# Mutating a minibinder against a Halothiobacillus FeS cluster biogenesis domain-containing protein

Target sequence: MNTLIDTAVKQAELRAQNLPTDERLKITPAAASHILRTLADQQNALGLRVGVAKSGCSGFGYVMDFAQSVAPNDFVFVTQTPSGEGVLVVCDESSFAMLKGSTLDYVVNGLSRLLQFSNPNVVDSCGCGESFTVKEENPIHV

Starting minibinder: SRLLRLAFRRSLRRVRRWRRRLARQGINARLEGAIARRTSKGRAIVNFQVDYRDANGRAKIRLFQYHVRLRALLHAHQ

Predicted complex (target, then binder):
């Protein structure tokens, strides 16, 4: 029994539940199913960790890994597959500032199938010298 | 369209460069999917999913998202 892990998860869930509904990270049931299939190789993982990695000036990089623990100030979002299986998604505080209000979906388009974020806070992109602009953490027009 | 394919190819070169850096470290990253879409007048978004296992055997998913102004491609001649 690891009571410290259970406490950290509960605290992170409470932090996420205290967010305004429009700021929460949303995960579709299709994405949850895909995440669980990916987690099948990682039996002891708590769930999926999602974050943002900067890719110089050329774009955002999103990174996903298996969460083995929950850090202070992490957020935990709970979602379910269509069959009702629970999935935990963990996001660190600094990544969350950039992911607020985003939806993680599993998109099928012809032969292509991939996880994809839709992020309303990304206004422009860095392409060959262009810069990204991320709106402030409490956007008025959301 | 021709501009959307060019945006895709340019973005794919960036992903391929990243994958080559990982390959030099012994990590074989697999491109699982890609979607390019026109989102507004003059813009495209190109998304990639790349799956790999790190040096410790842990599964990782990297998502790349590039926002491309299609007018900029006309000036680049690439």
């Amino acid at each position: 029994m690891n009571t410290l892990i259970d406490t950290a998860v509960k605290q992170a869930e409470l932090r996420a539940q205290n967010l305004p509904t429009d700021e929460r990270l949303k995960i579709t049931p299709a994405a949850a199913s895909h995440i669980l299939r990916t987690l099948a190789d990682q039996q002891n993982a708590l769930g999926l960790r999602v974050g943002v990695a900067k890719s110089g000036c050329s774009g955002f990089g999103y990174v996903m890994d298996f969460a083995q623990s929950v850090a202070p100030n992490d957020f935990v979002f709970v979602t379910q597959t269509p069959s009702g299986e629970g999935v935990l998604v963990v996001c660190d505080e600094s990544s969350f500032a950039m992911l607020k209000g985003s939806t993680l979906d599993y998109v099928v388009n012809g032969l292509s199938r991939l996880l994809q974020f839709s992020n309303p806070n990304v206004v422009d992109s860095c392409g060959c010298g262009e810069s990204f602009t991320v709106k402030e953490e409490n956007p008025i027009h959301v | 369209s021709r501009l959307l394919r060019l945006a895709f190819r340019r973005s794919l070169r960036r992903v391929r460069r990243w994958r080559r850096r990982l390959a030099r470290q012994g990590i074989n990253a697999r491109l699982e999917g890609a979607i390019a879409r026109r989102t507004s007048k003059g813009r495209a978004i190109v998304n990639f999913q790349v799956d790999y296992r790190d040096a410790n055997g842990r599964a990782k998913i990297r998502l790349f998202q590039y926002h491309v102004r299609l007018r900029a491609l006309l000036h680049a001649h690439q």

All structures and binding outcomes here are computational estimates, and none has been measured.

## Y66F

The modelled interface improves with Y66F, and this mutant becomes the running best. On the binder's third strand, the tyrosine lies against target S58 and G59, whereas the phenylalanine only grazes target S131 and F132. The binder shifts, and its R14 leaves target S58 to form a salt bridge with E130. With so little contact from the new ring, the benefit may come from this repositioning.

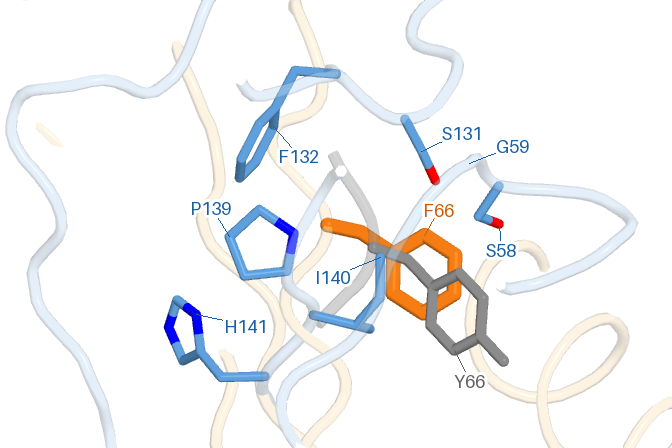
Y66F, with the old side chain in gray, the new one in orange and target residues, including S58, G59, S131 and F132, in blue. In every panel, a dashed line is a polar contact in that particular model; the description keeps to bonds found in a majority of the models.

## R37Q

R37Q improves predicted binding and is carried forward. The arginine, on the binder's first strand, hardly reaches target Q116, but glutamine forms a hydrogen bond with it as the pose adjusts. An amide can both donate and accept, and the shorter side chain probably meets this partner at a better distance.

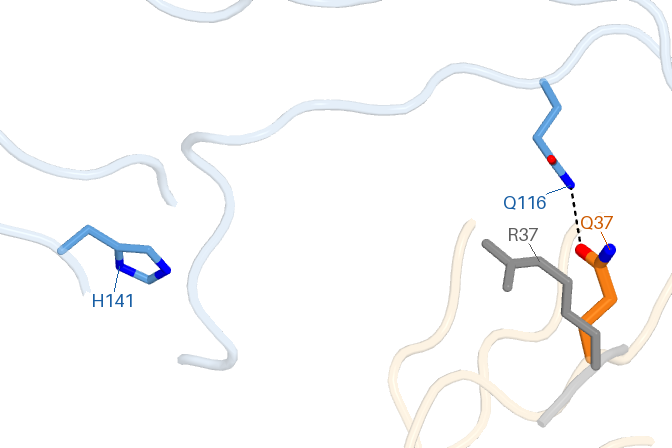
R37Q with target Q116 and H141.

## A55R

With A55R, predicted binding is reduced, so the alanine stays. Neither side chain makes a lasting contact with the target from this binder loop. The pose changes and even adds contacts, including a salt bridge from binder R53 to target D41, which leaves the loss unexplained.

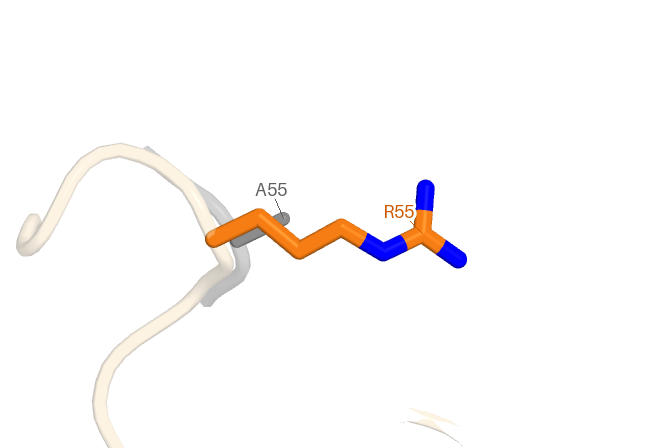
A55R, with the old binder overlaid on the new pose and no target residue near enough to show.

## R62F+H67F

The double mutant R62F+H67F leaves predicted binding essentially unchanged and is not kept. On the binder's third strand, F62 rests against target S55 and G61, which the arginine only brushes, while F67 retains the histidine's contact with target V122 and adds V123. As the binder moves, its A59 trades target F66 for L39 and its I61 reaches target I35 and T38, but binder I35 loses target V107. The mutations could each be neutral, or they could offset one another.

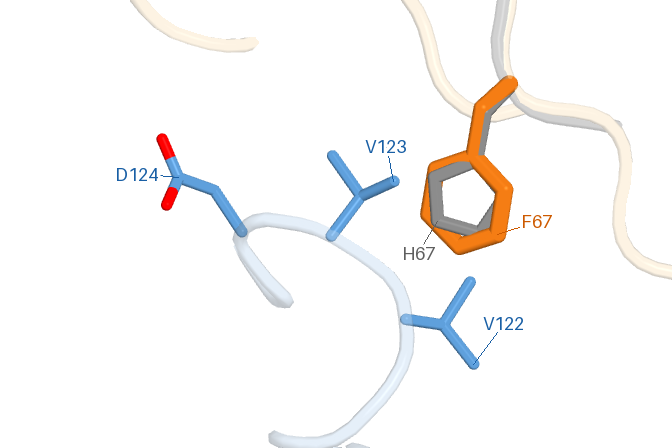
H67F beside target V122, V123 and D124, with the old binder overlaid on the new pose.

## Q25E

Q25E makes no appreciable difference to predicted binding, and the running best stands. Neither glutamine nor glutamate engages the target steadily from this point on the binder's helix, so the added charge presumably has little to act on.

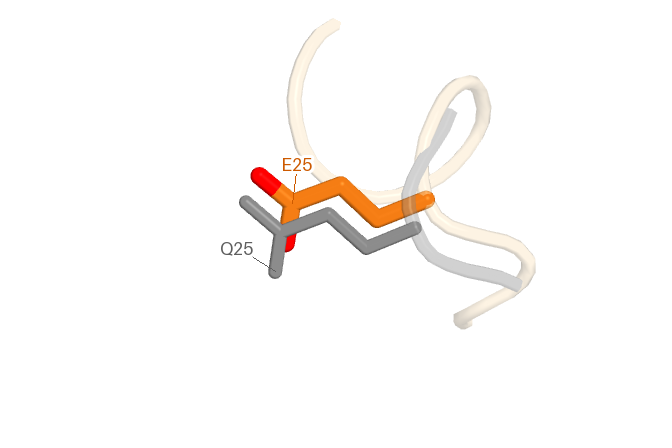
Q25E, with no target residue within drawing distance.

## L63V+H67Y

The modelled interface deteriorates sharply with L63V+H67Y, and both mutations are dropped. Binder L63 nestles among target Y62, M64, L115 and F117. Valine preserves the backbone hydrogen bond to Y62, but its shorter side chain reaches only that residue. In the shifted pose, binder Y67 also gives up the histidine's contact with target V122 and merely skims Y62, F117 and F132. An underfilled hydrophobic pocket is a plausible cause, although this mutant cannot separate the two changes.

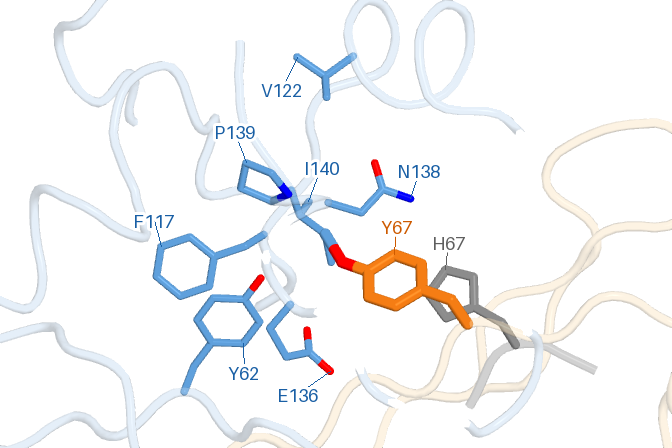
H67Y among target residues including Y62, F117 and V122.

## Q49Y

Q49Y greatly reduces predicted binding and is discarded. On the binder's second strand, Q49 lies against target L114 and hydrogen-bonds to the backbone of L115. The mutant cannot be placed reliably on the target, so its contacts are unknown. A rigid ring may be unable to reproduce the amide's interaction in the space available.

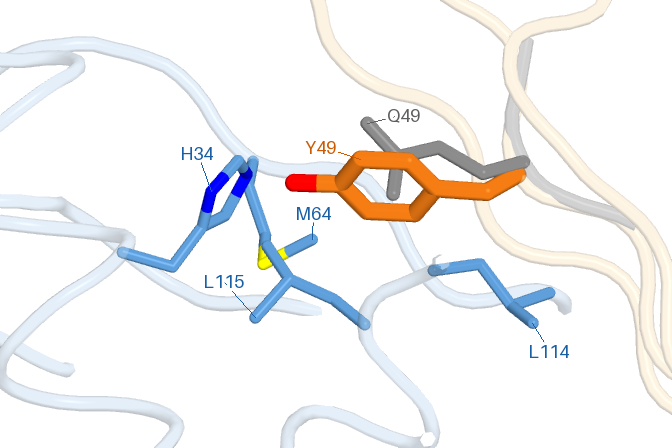
Q49Y superimposed on the earlier design's pose, with target H34, M64, L114 and L115.

## Q49F

With Q49F, predicted binding is severely reduced, and glutamine is retained. Again there is no trustworthy pose to inspect. Phenylalanine's side chain cannot make the hydrogen bond to target L115, and its failure suggests that the trouble with tyrosine goes beyond the hydroxyl. Bulk, loss of the amide or both could be responsible.

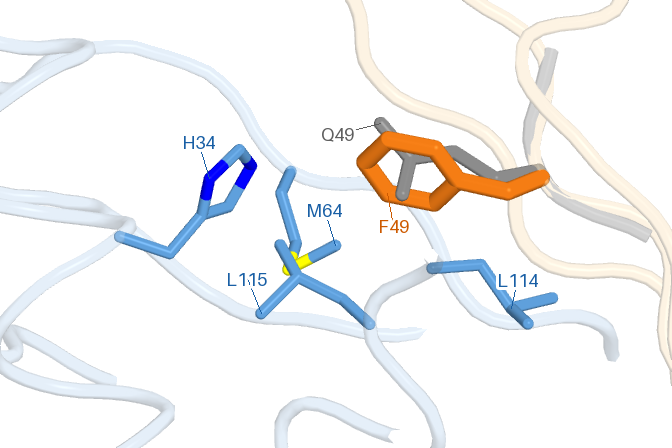
Q49F placed in the earlier design's pose, beside target H34, M64, L114 and L115.

## R19M+R62F

R19M+R62F improves the modelled interface, and both mutations join the running best. Position 19 on the binder's helix has no stable target contact before or after. Binder F62 turns the arginine's glancing contacts into packing against target S55, G61 and V63, a surface that plausibly suits a flat ring. In the new pose, binder W18 meets target S55, binder I61 gains target I35, and binder A59 moves from target F66 to L39. Binder I35 again loses target V107.

It is tempting to credit F62, but it is never tested alone and brings no net gain alongside H67F. R19M may contribute indirectly.

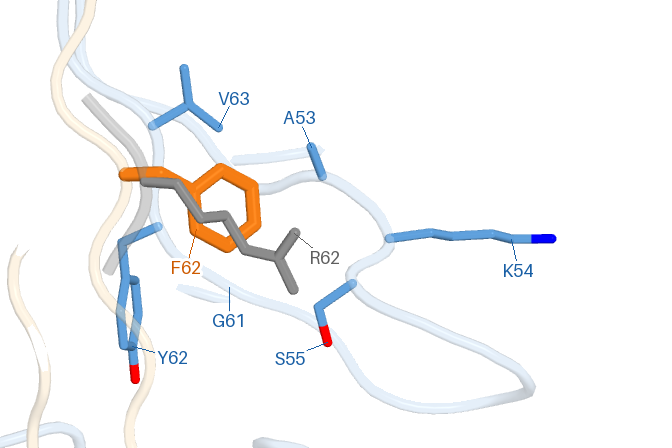
R62F with target residues including S55, G61, Y62 and V63.

## F48L+Q65R

Predicted binding is reduced for F48L+Q65R, which is set aside. Binder position 48 is only in marginal contact with target L114 either way. Binder R65 keeps the glutamine's hydrogen bond to the target F117 backbone and leans on Y62, but loses the backbone hydrogen bond to target S131. The binder's N-terminus gains contacts with target E130 as the pose moves, while binder R43 and R69 lose their salt bridges to target D124 and binder H67 leaves target V122. These losses may outweigh the gains, though neither mutation can be singled out.

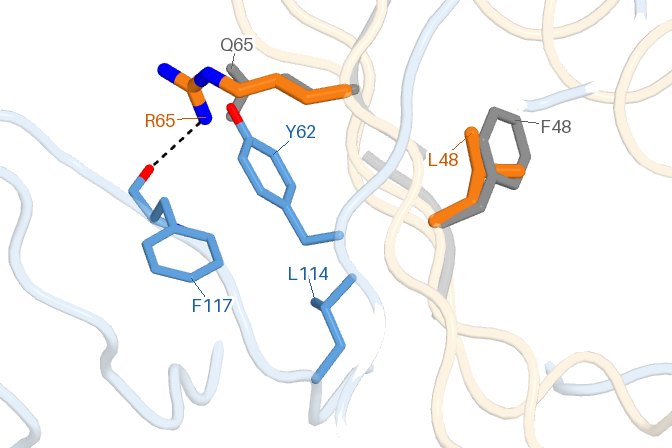
F48L+Q65R with target Y62, L114 and F117, the old binder superimposed on the new pose.

## I61T

I61T leaves predicted binding about the same and is not adopted. On the binder's third strand, isoleucine touches target I35, T38, L39, M64 and L115. Threonine keeps only the packing and backbone hydrogen bond with M64, and binder A59 loses target L39. Meanwhile, binder I35 and N47 pick up target V107 and L114, respectively. Those gains may compensate, or the backbone pairing may matter more here than the size of the side chain.

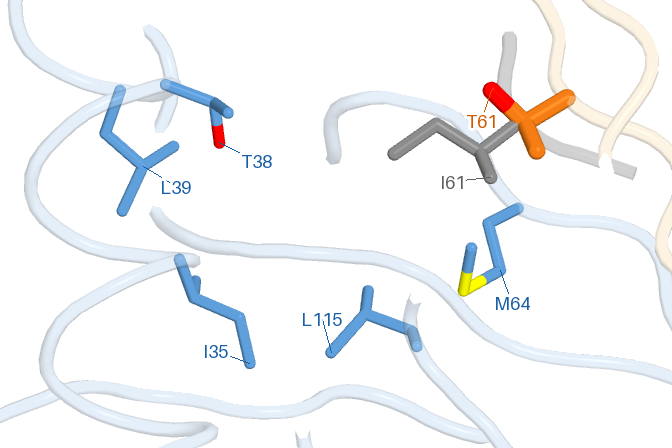
I61T with target I35, T38, L39, M64 and L115.

## F66Y

The reversion F66Y has little effect on the modelled interface, so phenylalanine remains. Both rings now lie against target E130 and S131. Given the earlier gain from Y66F, the hydroxyl's effect seems to depend on the surrounding sequence and pose, and in this setting it is tolerated.

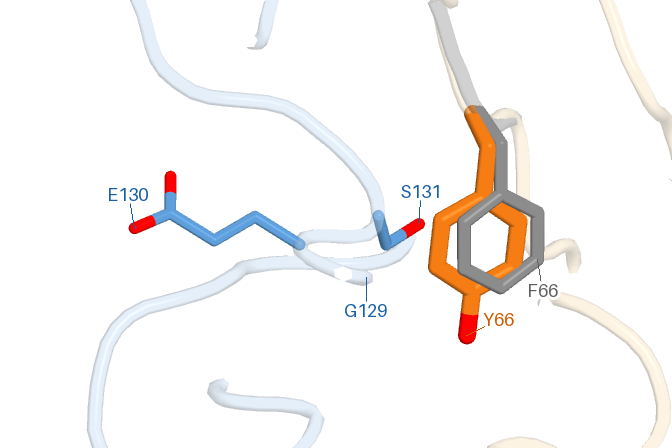
F66Y alongside target G129, E130 and S131.

## R58N

Predicted binding holds roughly steady with R58N, and the mutation is left out. Neither residue has a persistent target partner at this position on the binder's third strand. Elsewhere, binder D51 gains target T38, binder A34 loses its backbone hydrogen bond to target S112, and binder F62 loses target V63, with no evident net effect.

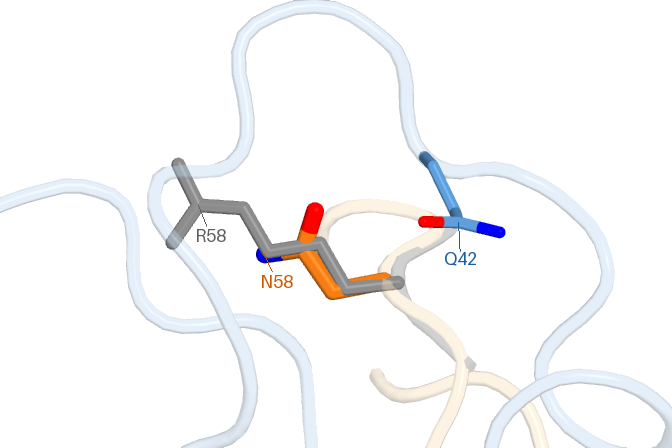
R58N near target Q42.

## Q49V

Q49V makes the modelled interface deteriorate markedly and is rejected. In the running best, binder Q49 still lies against target L114, but its hydrogen bond now goes to target H34. Valine keeps the L114 contact without the bond, and the pose shifts so that binder I61 loses target I35 and T38. Since a small hydrophobic residue fails as the aromatics do, the missing amide is a likelier common explanation than bulk alone.

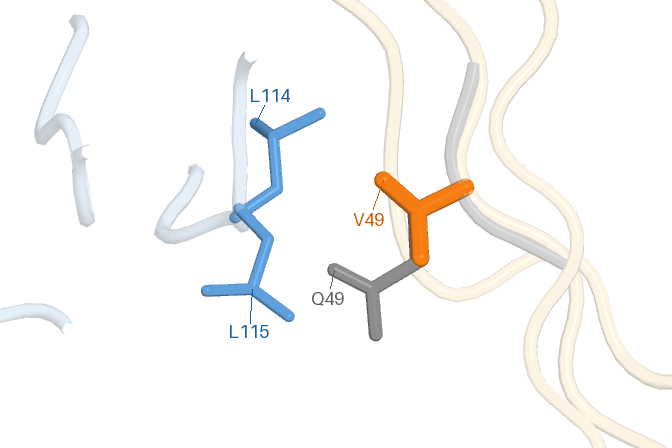
Q49V with target L114 and L115, the old binder overlaid on the new pose.

## R43I

R43I reduces predicted binding, so the running best keeps its arginine. From the binder's second strand, R43 forms a salt bridge with target D124, while isoleucine finds no steady partner. The pose changes and binder H67 gains target S131, apparently too little to replace the charge pair.

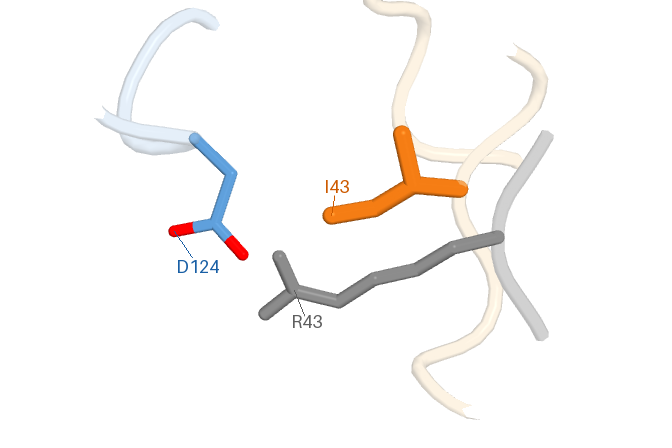
R43I with target D124.

## F48V

The modelled interface deteriorates with F48V, and the mutation goes no further. Both side chains only graze target L114, so direct contact does not account for it. The binder does shift, and its H67 loses target V122, as in F48L+Q65R. The large ring may support the binder's own fold and so help position its strands.

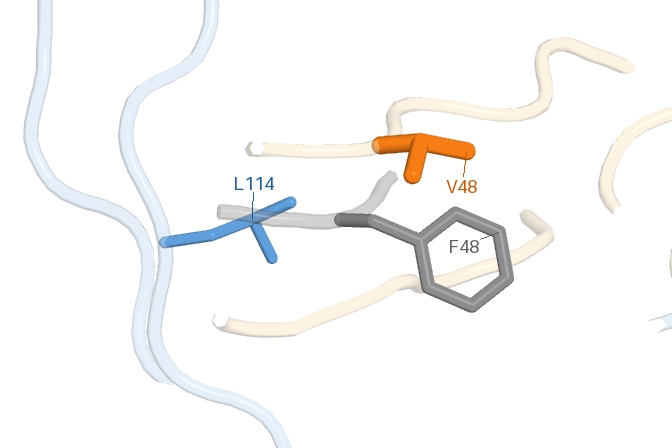
F48V next to target L114.

## R53K

With R53K, predicted binding is practically unchanged, and arginine stays. Although binder R53, on the second strand, forms a salt bridge with target D41 in the starting design, it has no stable target contact in the running best. Lysine preserves the charge and likewise makes none.

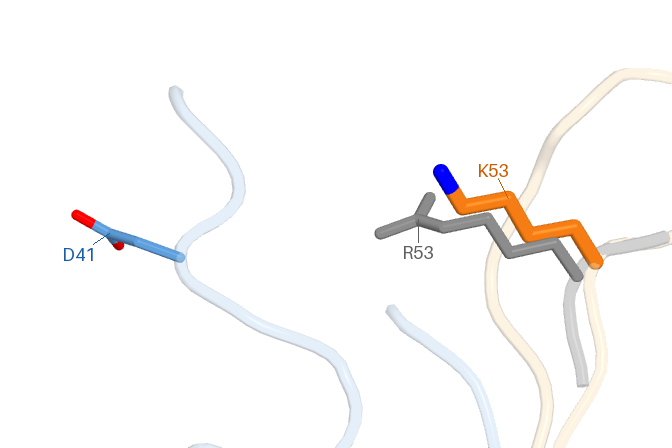
R53K near target D41.

## L63P

L63P causes a large reduction in predicted binding and is not retained. Binder L63 both pairs with the backbone of target Y62 and fills the space among Y62, M64, L115 and F117. No dependable pose emerges for the mutant. Proline lacks a backbone NH, tends to distort strands and has less reach than leucine, so it probably compromises both roles.

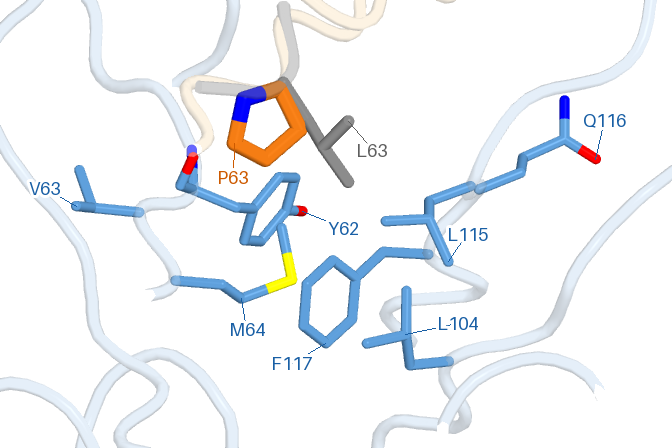
L63P superimposed on the earlier design's pose, with target residues including Y62, M64, L115 and F117.

## R53Y

R53Y leaves the modelled interface about as good as before and is not taken up. Like arginine, tyrosine makes no sustained target contact, and binder F62 loses target V63 at no clear cost. Together with R53K, this suggests that binder position 53 needs neither arginine nor a positive charge in this pose.

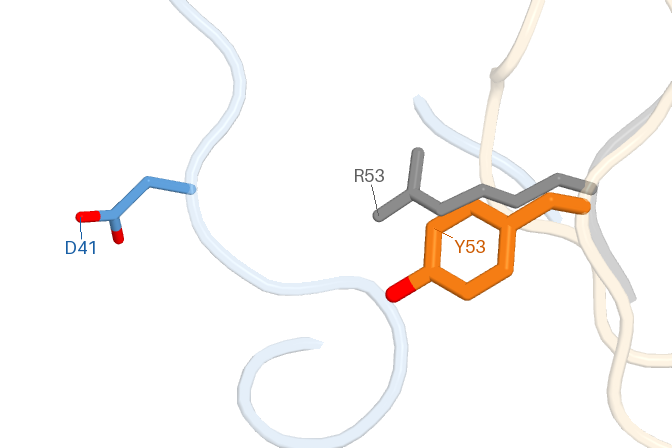
R53Y near target D41.

## The final design and what the target wants

The best design overall is Y66F+R37Q+R19M+R62F, with a confidently modelled interface and predicted binding greatly improved over the start.

Final sequence: SRLLRLAFRRSLRRVRRWMRRLARQGINARLEGAIAQRTSKGRAIVNFQVDYRDANGRAKIFLFQFHVRLRALLHAHQ

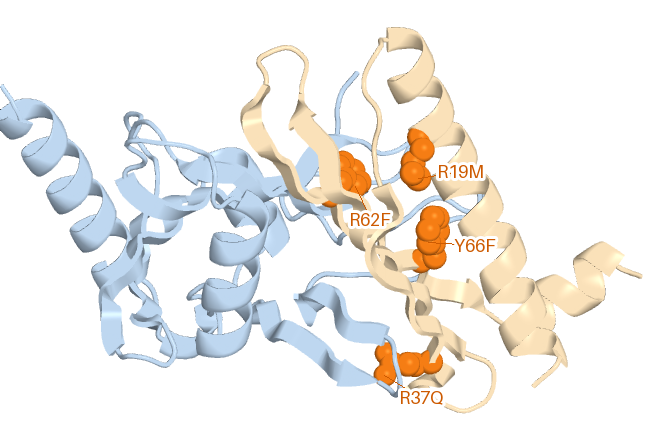
The final complex, with the target in pale blue, the binder in pale orange and side chains that differ from the start as orange spheres.

The predictions favor a binder whose third strand pairs with the target backbone, through binder positions 61 and 63 opposite target M64 and Y62. Position 63 is best served by leucine reaching into the hydrophobic cluster of target Y62, M64, L115 and F117, while position 61 accepts isoleucine or threonine. Aromatic rings fit at binder 62, over target S55 and G61, and at binder 66, beside target E130 and S131. The benefit of F62 is not isolated, however, and either phenylalanine or tyrosine serves at 66 in the final setting.

Around this core, the models prefer specific polar partners: glutamine at binder 49 near target H34 and L115, glutamine at binder 37 for target Q116, and arginine at binder 43 for target D124. They also favor keeping binder F48 and A55, although these have little or no target contact. Binder positions 25, 53 and 58 tolerate the substitutions tried.

The predictions argue most strongly against aromatic or hydrophobic replacements for binder Q49 and against proline at 63, with valine there also suspect. Removing the charge at 43, shrinking the side chain at 48 or putting arginine at 55 is also expected to weaken binding.